Changes to a nanobody designed against molybdenum-containing formylmethanofuran dehydrogenase 1 subunit C

The target was molybdenum-containing formylmethanofuran dehydrogenase 1 subunit C from Methanosarcinaceae.

Target sequence: MGFGQFLTEPEFKLIIVTHRDVFQNTAQENSRFGEQYAERSSVIRLDKDDMKKMGVKAGDLVVAKNASGRVVLKAESSTLEQSHPGTAFMINGPWANALVAADTGGTGVPAFKNIEVMLSRSKGEKVTSLAELI

Starting nanobody sequence: EVQLVESGGGVVQPGGSLRLSCAASGFTIDDYIMSWVRQAPGKGPEWVSSIIAKIGLPLYADSVKGRFTISRDNSKNTLYLQMNSLRPEDTALYYCAKEFDLFNLQADYSSQGTLVTVSS

All structures and outcomes were computed predictions of the interface, and none was tested by experiment.

1. The variant carrying P58E, Q106S and A107G scored far above the starting design and became the incumbent. Binder P58 had only grazed target Q82, whereas E58 formed a backbone hydrogen bond to it, possibly because replacing proline frees the backbone amide and relaxes the chain. The shorter S106 kept little of the glutamine's contact with target V22, and G107 came just within reach of target R20. Elsewhere the binder gained packing against target I15, V17 and K113, while its losses included a salt bridge to target E81. No single change could be credited.

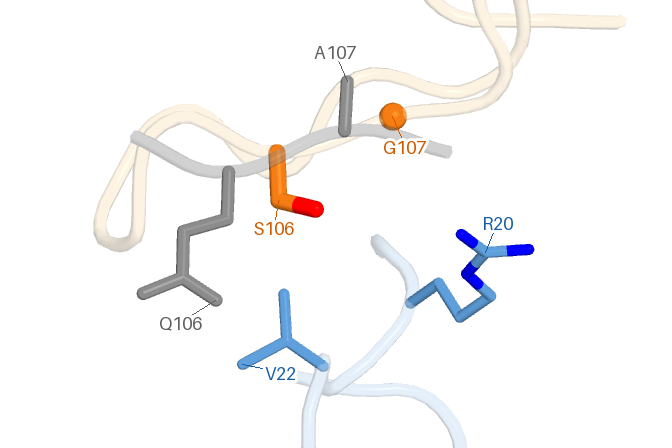
Binder changes Q106S and A107G near target R20 and V22, with old side chains in gray, new ones in orange and target residues in blue. These views use one predicted model apiece and draw its polar contacts as dashes; the text goes by what most predictions agree on, which may be fewer bonds.

2. With E58I and F100V, the design scored far below the incumbent. Binder I58 kept the backbone hydrogen bond to target Q82, and neither residue at position 100 touched the target steadily. The neighboring binder D101 gained contact with target H19 but lost its hydrogen bond to the backbone of target V22, suggesting an indirect effect on the shape of that loop.

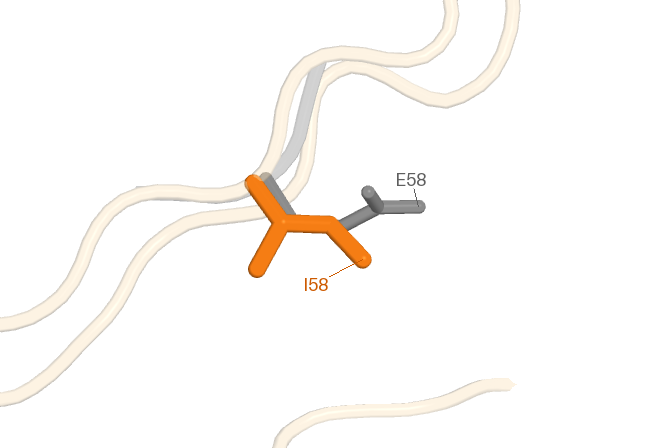
Binder change E58I, with no target residue close enough to be drawn.

3. I52L with I55N scored far below the incumbent. Binder I52 had rested against target V17 and F89, and I55 against target I15 and N114. The variant could not be placed reliably, so its contacts were unknown. A polar asparagine may have suited this largely hydrophobic patch poorly, and the different branching of leucine may also have mattered.

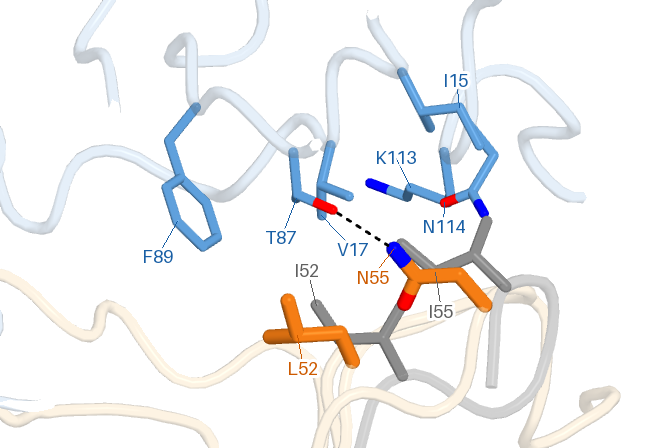
Binder changes I52L and I55N beside target I15, V17, F89 and N114.

4. Combining I29L, E58I and F100V gave a variant that scored far below the incumbent. Of the original binder residues, only E58 had made a steady contact, its backbone hydrogen bond to target Q82. No dependable model of the complex emerged, so adding I29L did not rescue the pair from variant 2, and the contacts offered no explanation.

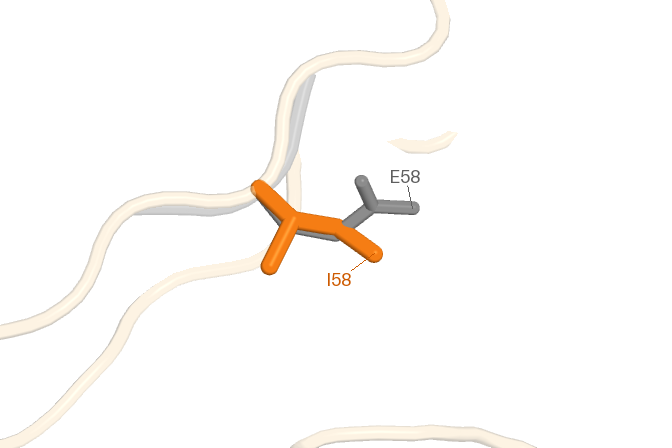
Binder change E58I, which has no target residue within drawing distance.

5. The variant with I52F, F103Y and D108Q scored far below the incumbent, and its position on the target was uncertain. Binder F103 had sat among target H19, R45, S78, L80 and F89, while I52 lay on target V17 and F89 and D108 merely brushed target R20. An added hydroxyl at 103 or a bulky ring at 52 could have crowded these sites, although neither was tested alone.

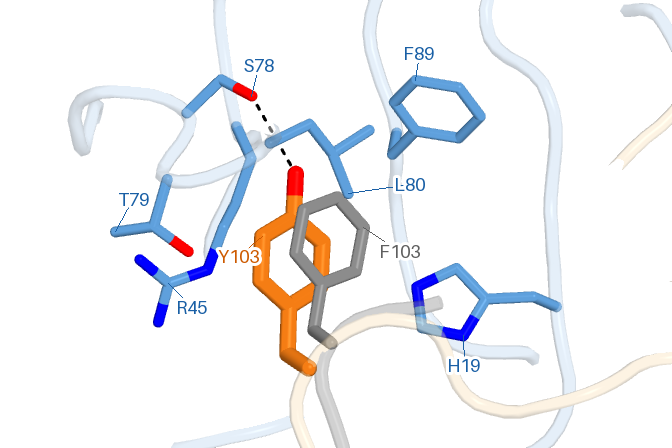
Binder change F103Y among target H19, R45, S78, L80 and F89.

6. L59D, F100Y and L102M together scored far below the incumbent. Binder L59 had leaned on target Q82 and L102 on target L80 and F89, while F100 had no stable partner. The new complex was too uncertain to interpret. A short, charged aspartate at 59 or a more flexible methionine at 102 may have given up packing that the leucines supplied.

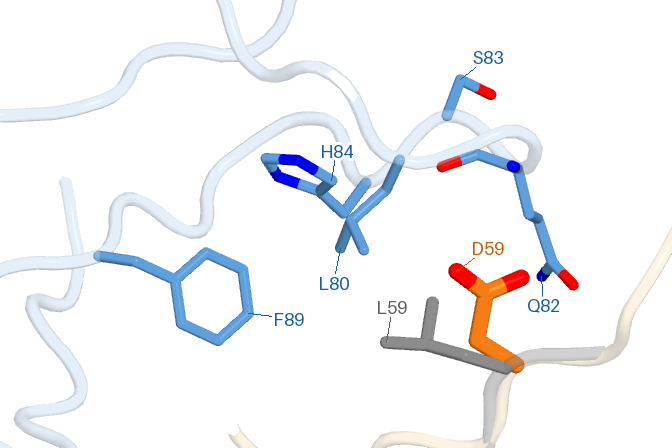
Binder change L59D near target L80, Q82 and H84, with the variant superimposed on the earlier design's pose.

7. The pair K54T and E99L scored far below the incumbent and yielded no trustworthy placement. Binder K54 had touched target P110, and E99 had lain against target R20 while forming a salt bridge with target K113. Leucine cannot pair with a charge, so removing the acid from between two basic residues was a plausible cause, though K54T may have contributed.

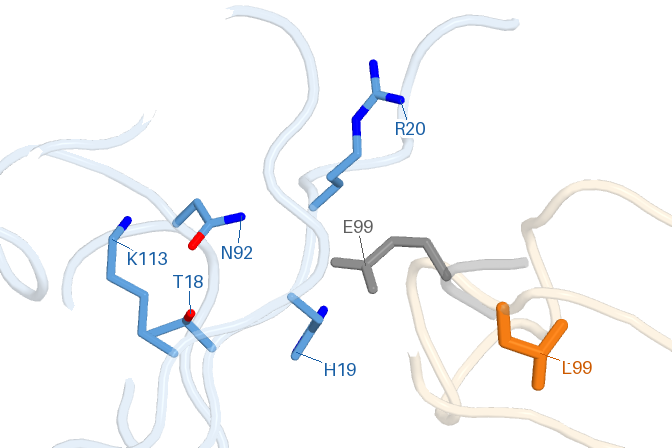
Binder change E99L near target H19, R20 and K113.

8. I33L with N104D scored above the incumbent and replaced it, joining the changes from variant 1. Binder I33 had contacted target V17 and K113, whereas L33 lay against target F89. D104 kept the asparagine's contact with target V22 and added a negative charge. Binder E99 also gained a backbone-to-backbone hydrogen bond with target R20, and D101 gained packing on target H19. This suggested a better-seated loop, but the two changes could not be separated.

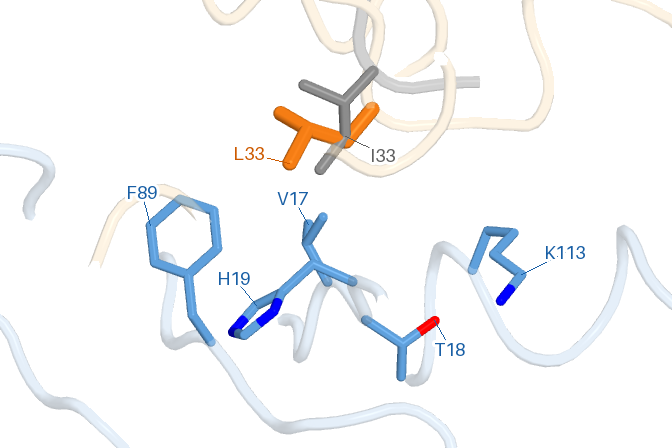
Binder change I33L beside target V17, H19, F89 and K113.

9. Y32M with E58T scored about level with the incumbent, which was retained. Binder M32 met target K113 as the tyrosine had, and T58 preserved the backbone hydrogen bond to target Q82. Contacts were gained with target V17, F23 and N114, and binder L57 left target T87. Neither the ring at 32 nor the charge at 58 appeared essential, the latter consistent with a bond made through the backbone.

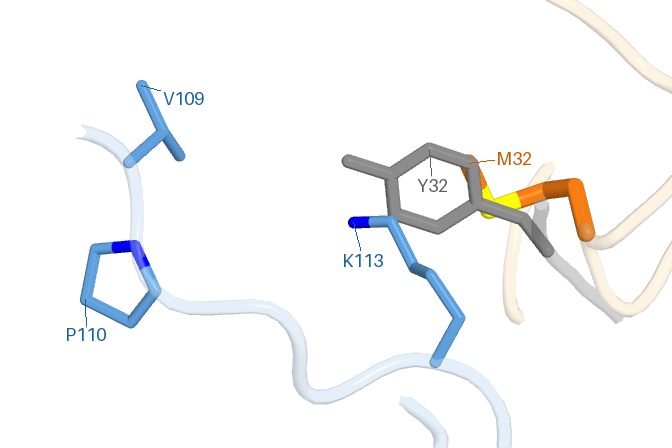
Binder change Y32M beside target V109, P110 and K113.

10. A variant bearing E99Q and F100Y scored far below the incumbent. Binder E99 had packed against target H19 and R20, bonded to the R20 backbone and paired with target K113, whereas F100 only skimmed H19. The variant's orientation was unresolved. Because glutamine keeps the size of glutamate without its charge, the result pointed to the salt bridge, as in variant 7, although F100Y could also have been responsible.

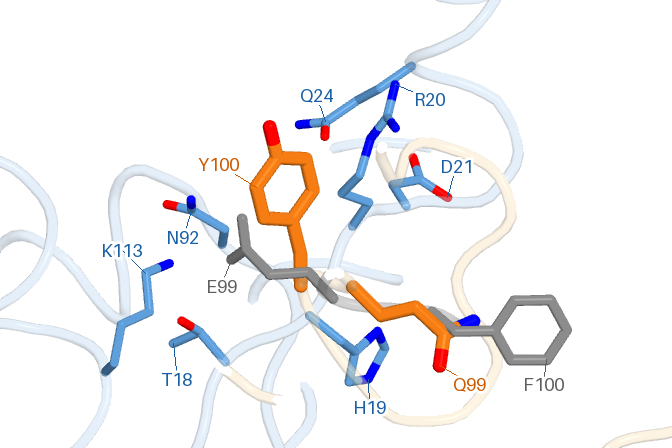
Binder changes E99Q and F100Y near target H19, R20 and K113, with the variant overlaid on the earlier design's pose.

11. With K54I, L102F and D104N, the design scored far below the incumbent. Binder I54 packed against target F112 and N114, where the lysine had hardly reached N114, and F102 retained the leucine's partners, target L80 and F89. N104 kept only a marginal contact with target V22. That loosening, the lost charge at 104 or the larger ring at 102 may have outweighed any benefit of the added packing.

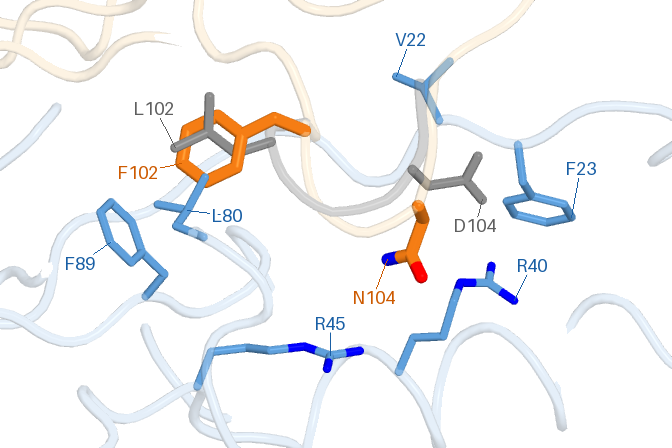
Binder changes L102F and D104N near target V22, R45, L80 and F89.

12. L102F paired with D108S scored far below the incumbent, and the complex could not be modelled with confidence. Binder L102 had fitted against target L80 and F89, while D108 made only glancing contact with target N25. Phenylalanine may have been too bulky for the leucine's site, but an indirect role for D108 could not be excluded.

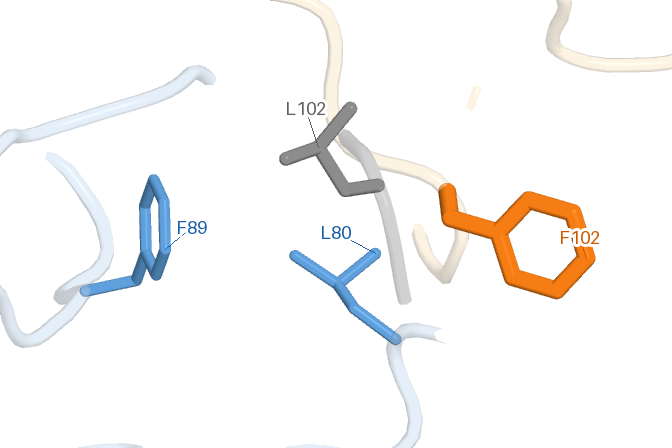
Binder change L102F beside target L80 and F89, with the variant placed in the earlier design's pose.

13. The combination of I52L, L102F and D104N scored far below the incumbent. Binder L52 still met target V17, F102 still met target L80 and F89, and N104 again drew back from target V22. Binder L57 shifted from target T87 to F89, and L33 gained target V17. Sharing L102F and D104N with variant 11 made that pair suspect, and suggested that keeping the same partners need not preserve the fit.

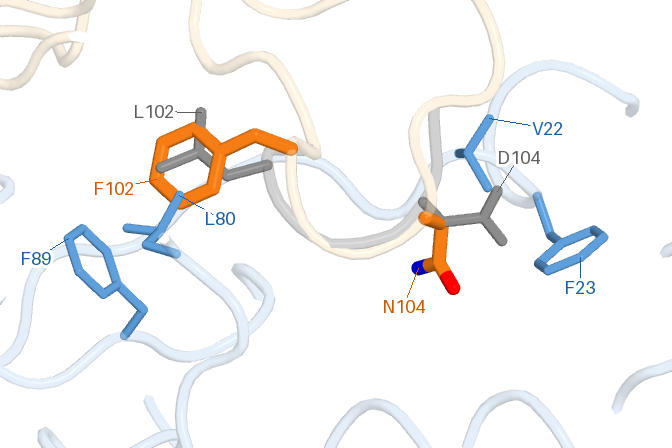
Binder changes L102F and D104N with target V22, F23, L80 and F89.

14. D31E, I55N and D104Y jointly scored far below the incumbent. The longer binder E31 reached target K113 to form a salt bridge, and Y104 extended from target V22 onto F23 and R40. However, N55 only grazed target I15, against which isoleucine had packed, and binder L57, D62 and D101 lost their packing on target T87, E81 and H19, respectively. The new contacts apparently did not compensate for loosening across the interface.

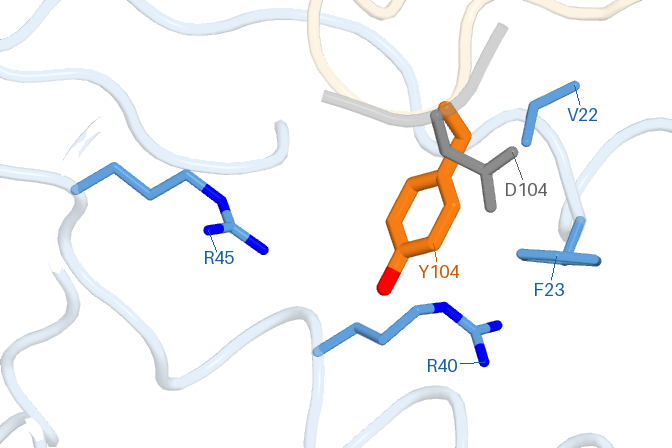
Binder change D104Y beside target V22, F23, R40 and R45.

15. The variant with D101M and D108S scored far below the incumbent. Binder D101 had lain near the like charge of target D21, but it also touched target H19 and hydrogen-bonded to the backbone of target V22. Neither M101 nor S108 held a steady contact, and binder E99, L102 and F103 lost packing on target H19, F89 and R45, respectively. The aspartate at 101 probably anchored the loop, a role worth more than relief of the charge repulsion.

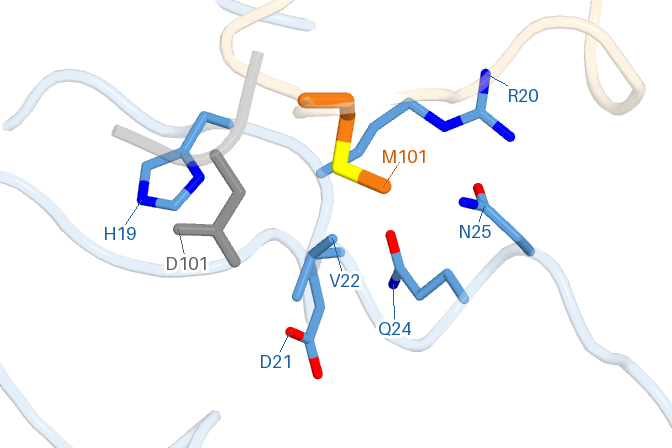
Binder change D101M near target H19, D21 and V22.

16. L33I with D108S scored far below the incumbent and left the binding arrangement undetermined. Binder L33 had contacted target F89, and D108 had just reached target N25. The result was compatible with a preference for leucine at 33. However, earlier designs had docked with isoleucine there, and every variant containing D108S fared poorly, so the cause remained ambiguous.

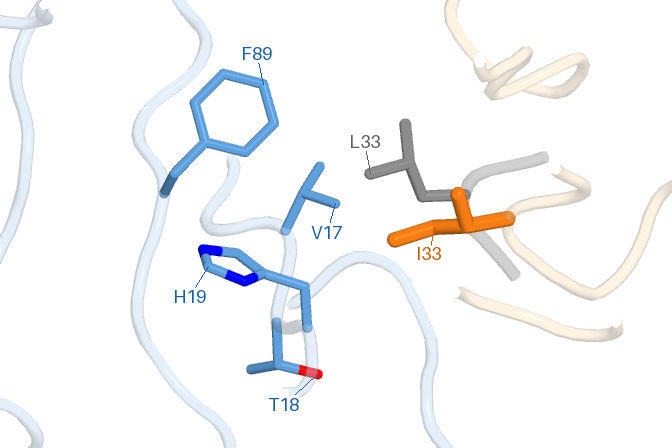
Binder change L33I near target V17, T18, H19 and F89.

17. With Y32F and L59Y, the design scored far below the incumbent and could not be positioned reliably. Binder Y32 had lain along target K113, and L59 against target Q82. Since methionine was tolerated at 32 in variant 9, the tyrosine hydroxyl seemed dispensable, leaving the large ring at 59 as the likelier cause.

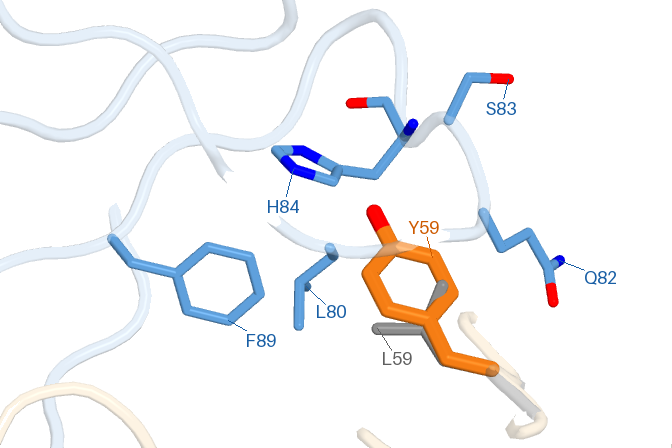
Binder change L59Y near target L80, Q82 and H84, with the variant superimposed on the earlier design's pose.

18. L33V, F103Y and D104N together scored far below the incumbent, with no credible model of the complex. Binder L33 and F103 had both touched target F89, with F103 also surrounded by target H19, R45, S78 and L80, and D104 had met target V22. Valine may have been too short to reach F89, or the tyrosine hydroxyl may have been hard to accommodate, as proposed for variant 5. D104N could also have contributed.

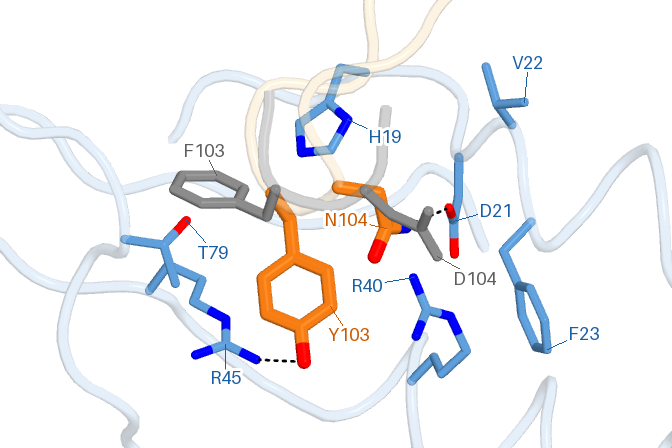
Binder changes F103Y and D104N near target H19, V22, F23 and R45.

The best design was variant 8, which carried I33L, P58E, N104D, Q106S and A107G. It scored far above the starting design, and its interface was predicted with moderate confidence.

Final nanobody sequence: EVQLVESGGGVVQPGGSLRLSCAASGFTIDDYLMSWVRQAPGKGPEWVSSIIAKIGLELYADSVKGRFTISRDNSKNTLYLQMNSLRPEDTALYYCAKEFDLFDLSGDYSSQGTLVTVSS

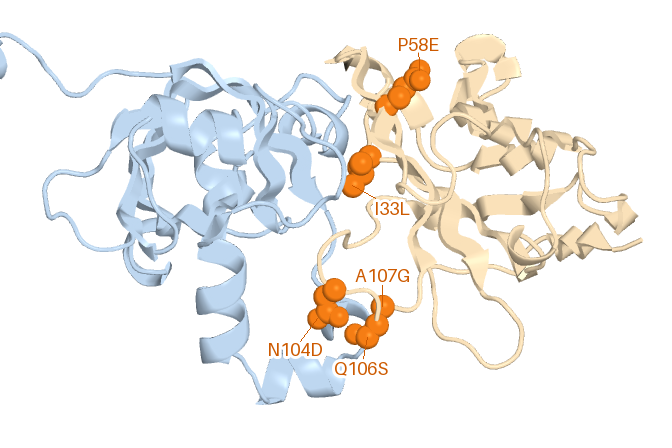
The whole final complex, with the target in pale blue, the binder in pale orange and side chains that differ from the start as orange spheres.

Against this target, the predictions favored a binder loop that combined acidic and hydrophobic side chains. Binder E99 paired with target K113 and bonded to the R20 backbone, D101 bonded to the backbone of target V22, and D104 rested against that valine. Binder L102 and F103 covered target L80 and F89, with the phenylalanine also reaching target H19, R45 and S78. Alongside the loop, the aliphatic binder residues L33, I52, I55 and L57 met target F89, V17, I15 and T87, respectively. Binder positions 58, 60 and 62 made backbone hydrogen bonds to target Q82 or E81, with glutamate or threonine acceptable at 58 and leucine providing packing at 59.

The predictions disfavored variants that removed the acids at binder 99, 101 or 104, enlarged the side chains at 59, 102 or 103, or put polar residues at 55 or 59. Variants that replaced I52, F100 or D108 also fared poorly, although the last two scarcely contacted the target. Because all changes were made in combination, these preferences for individual positions remained inferences.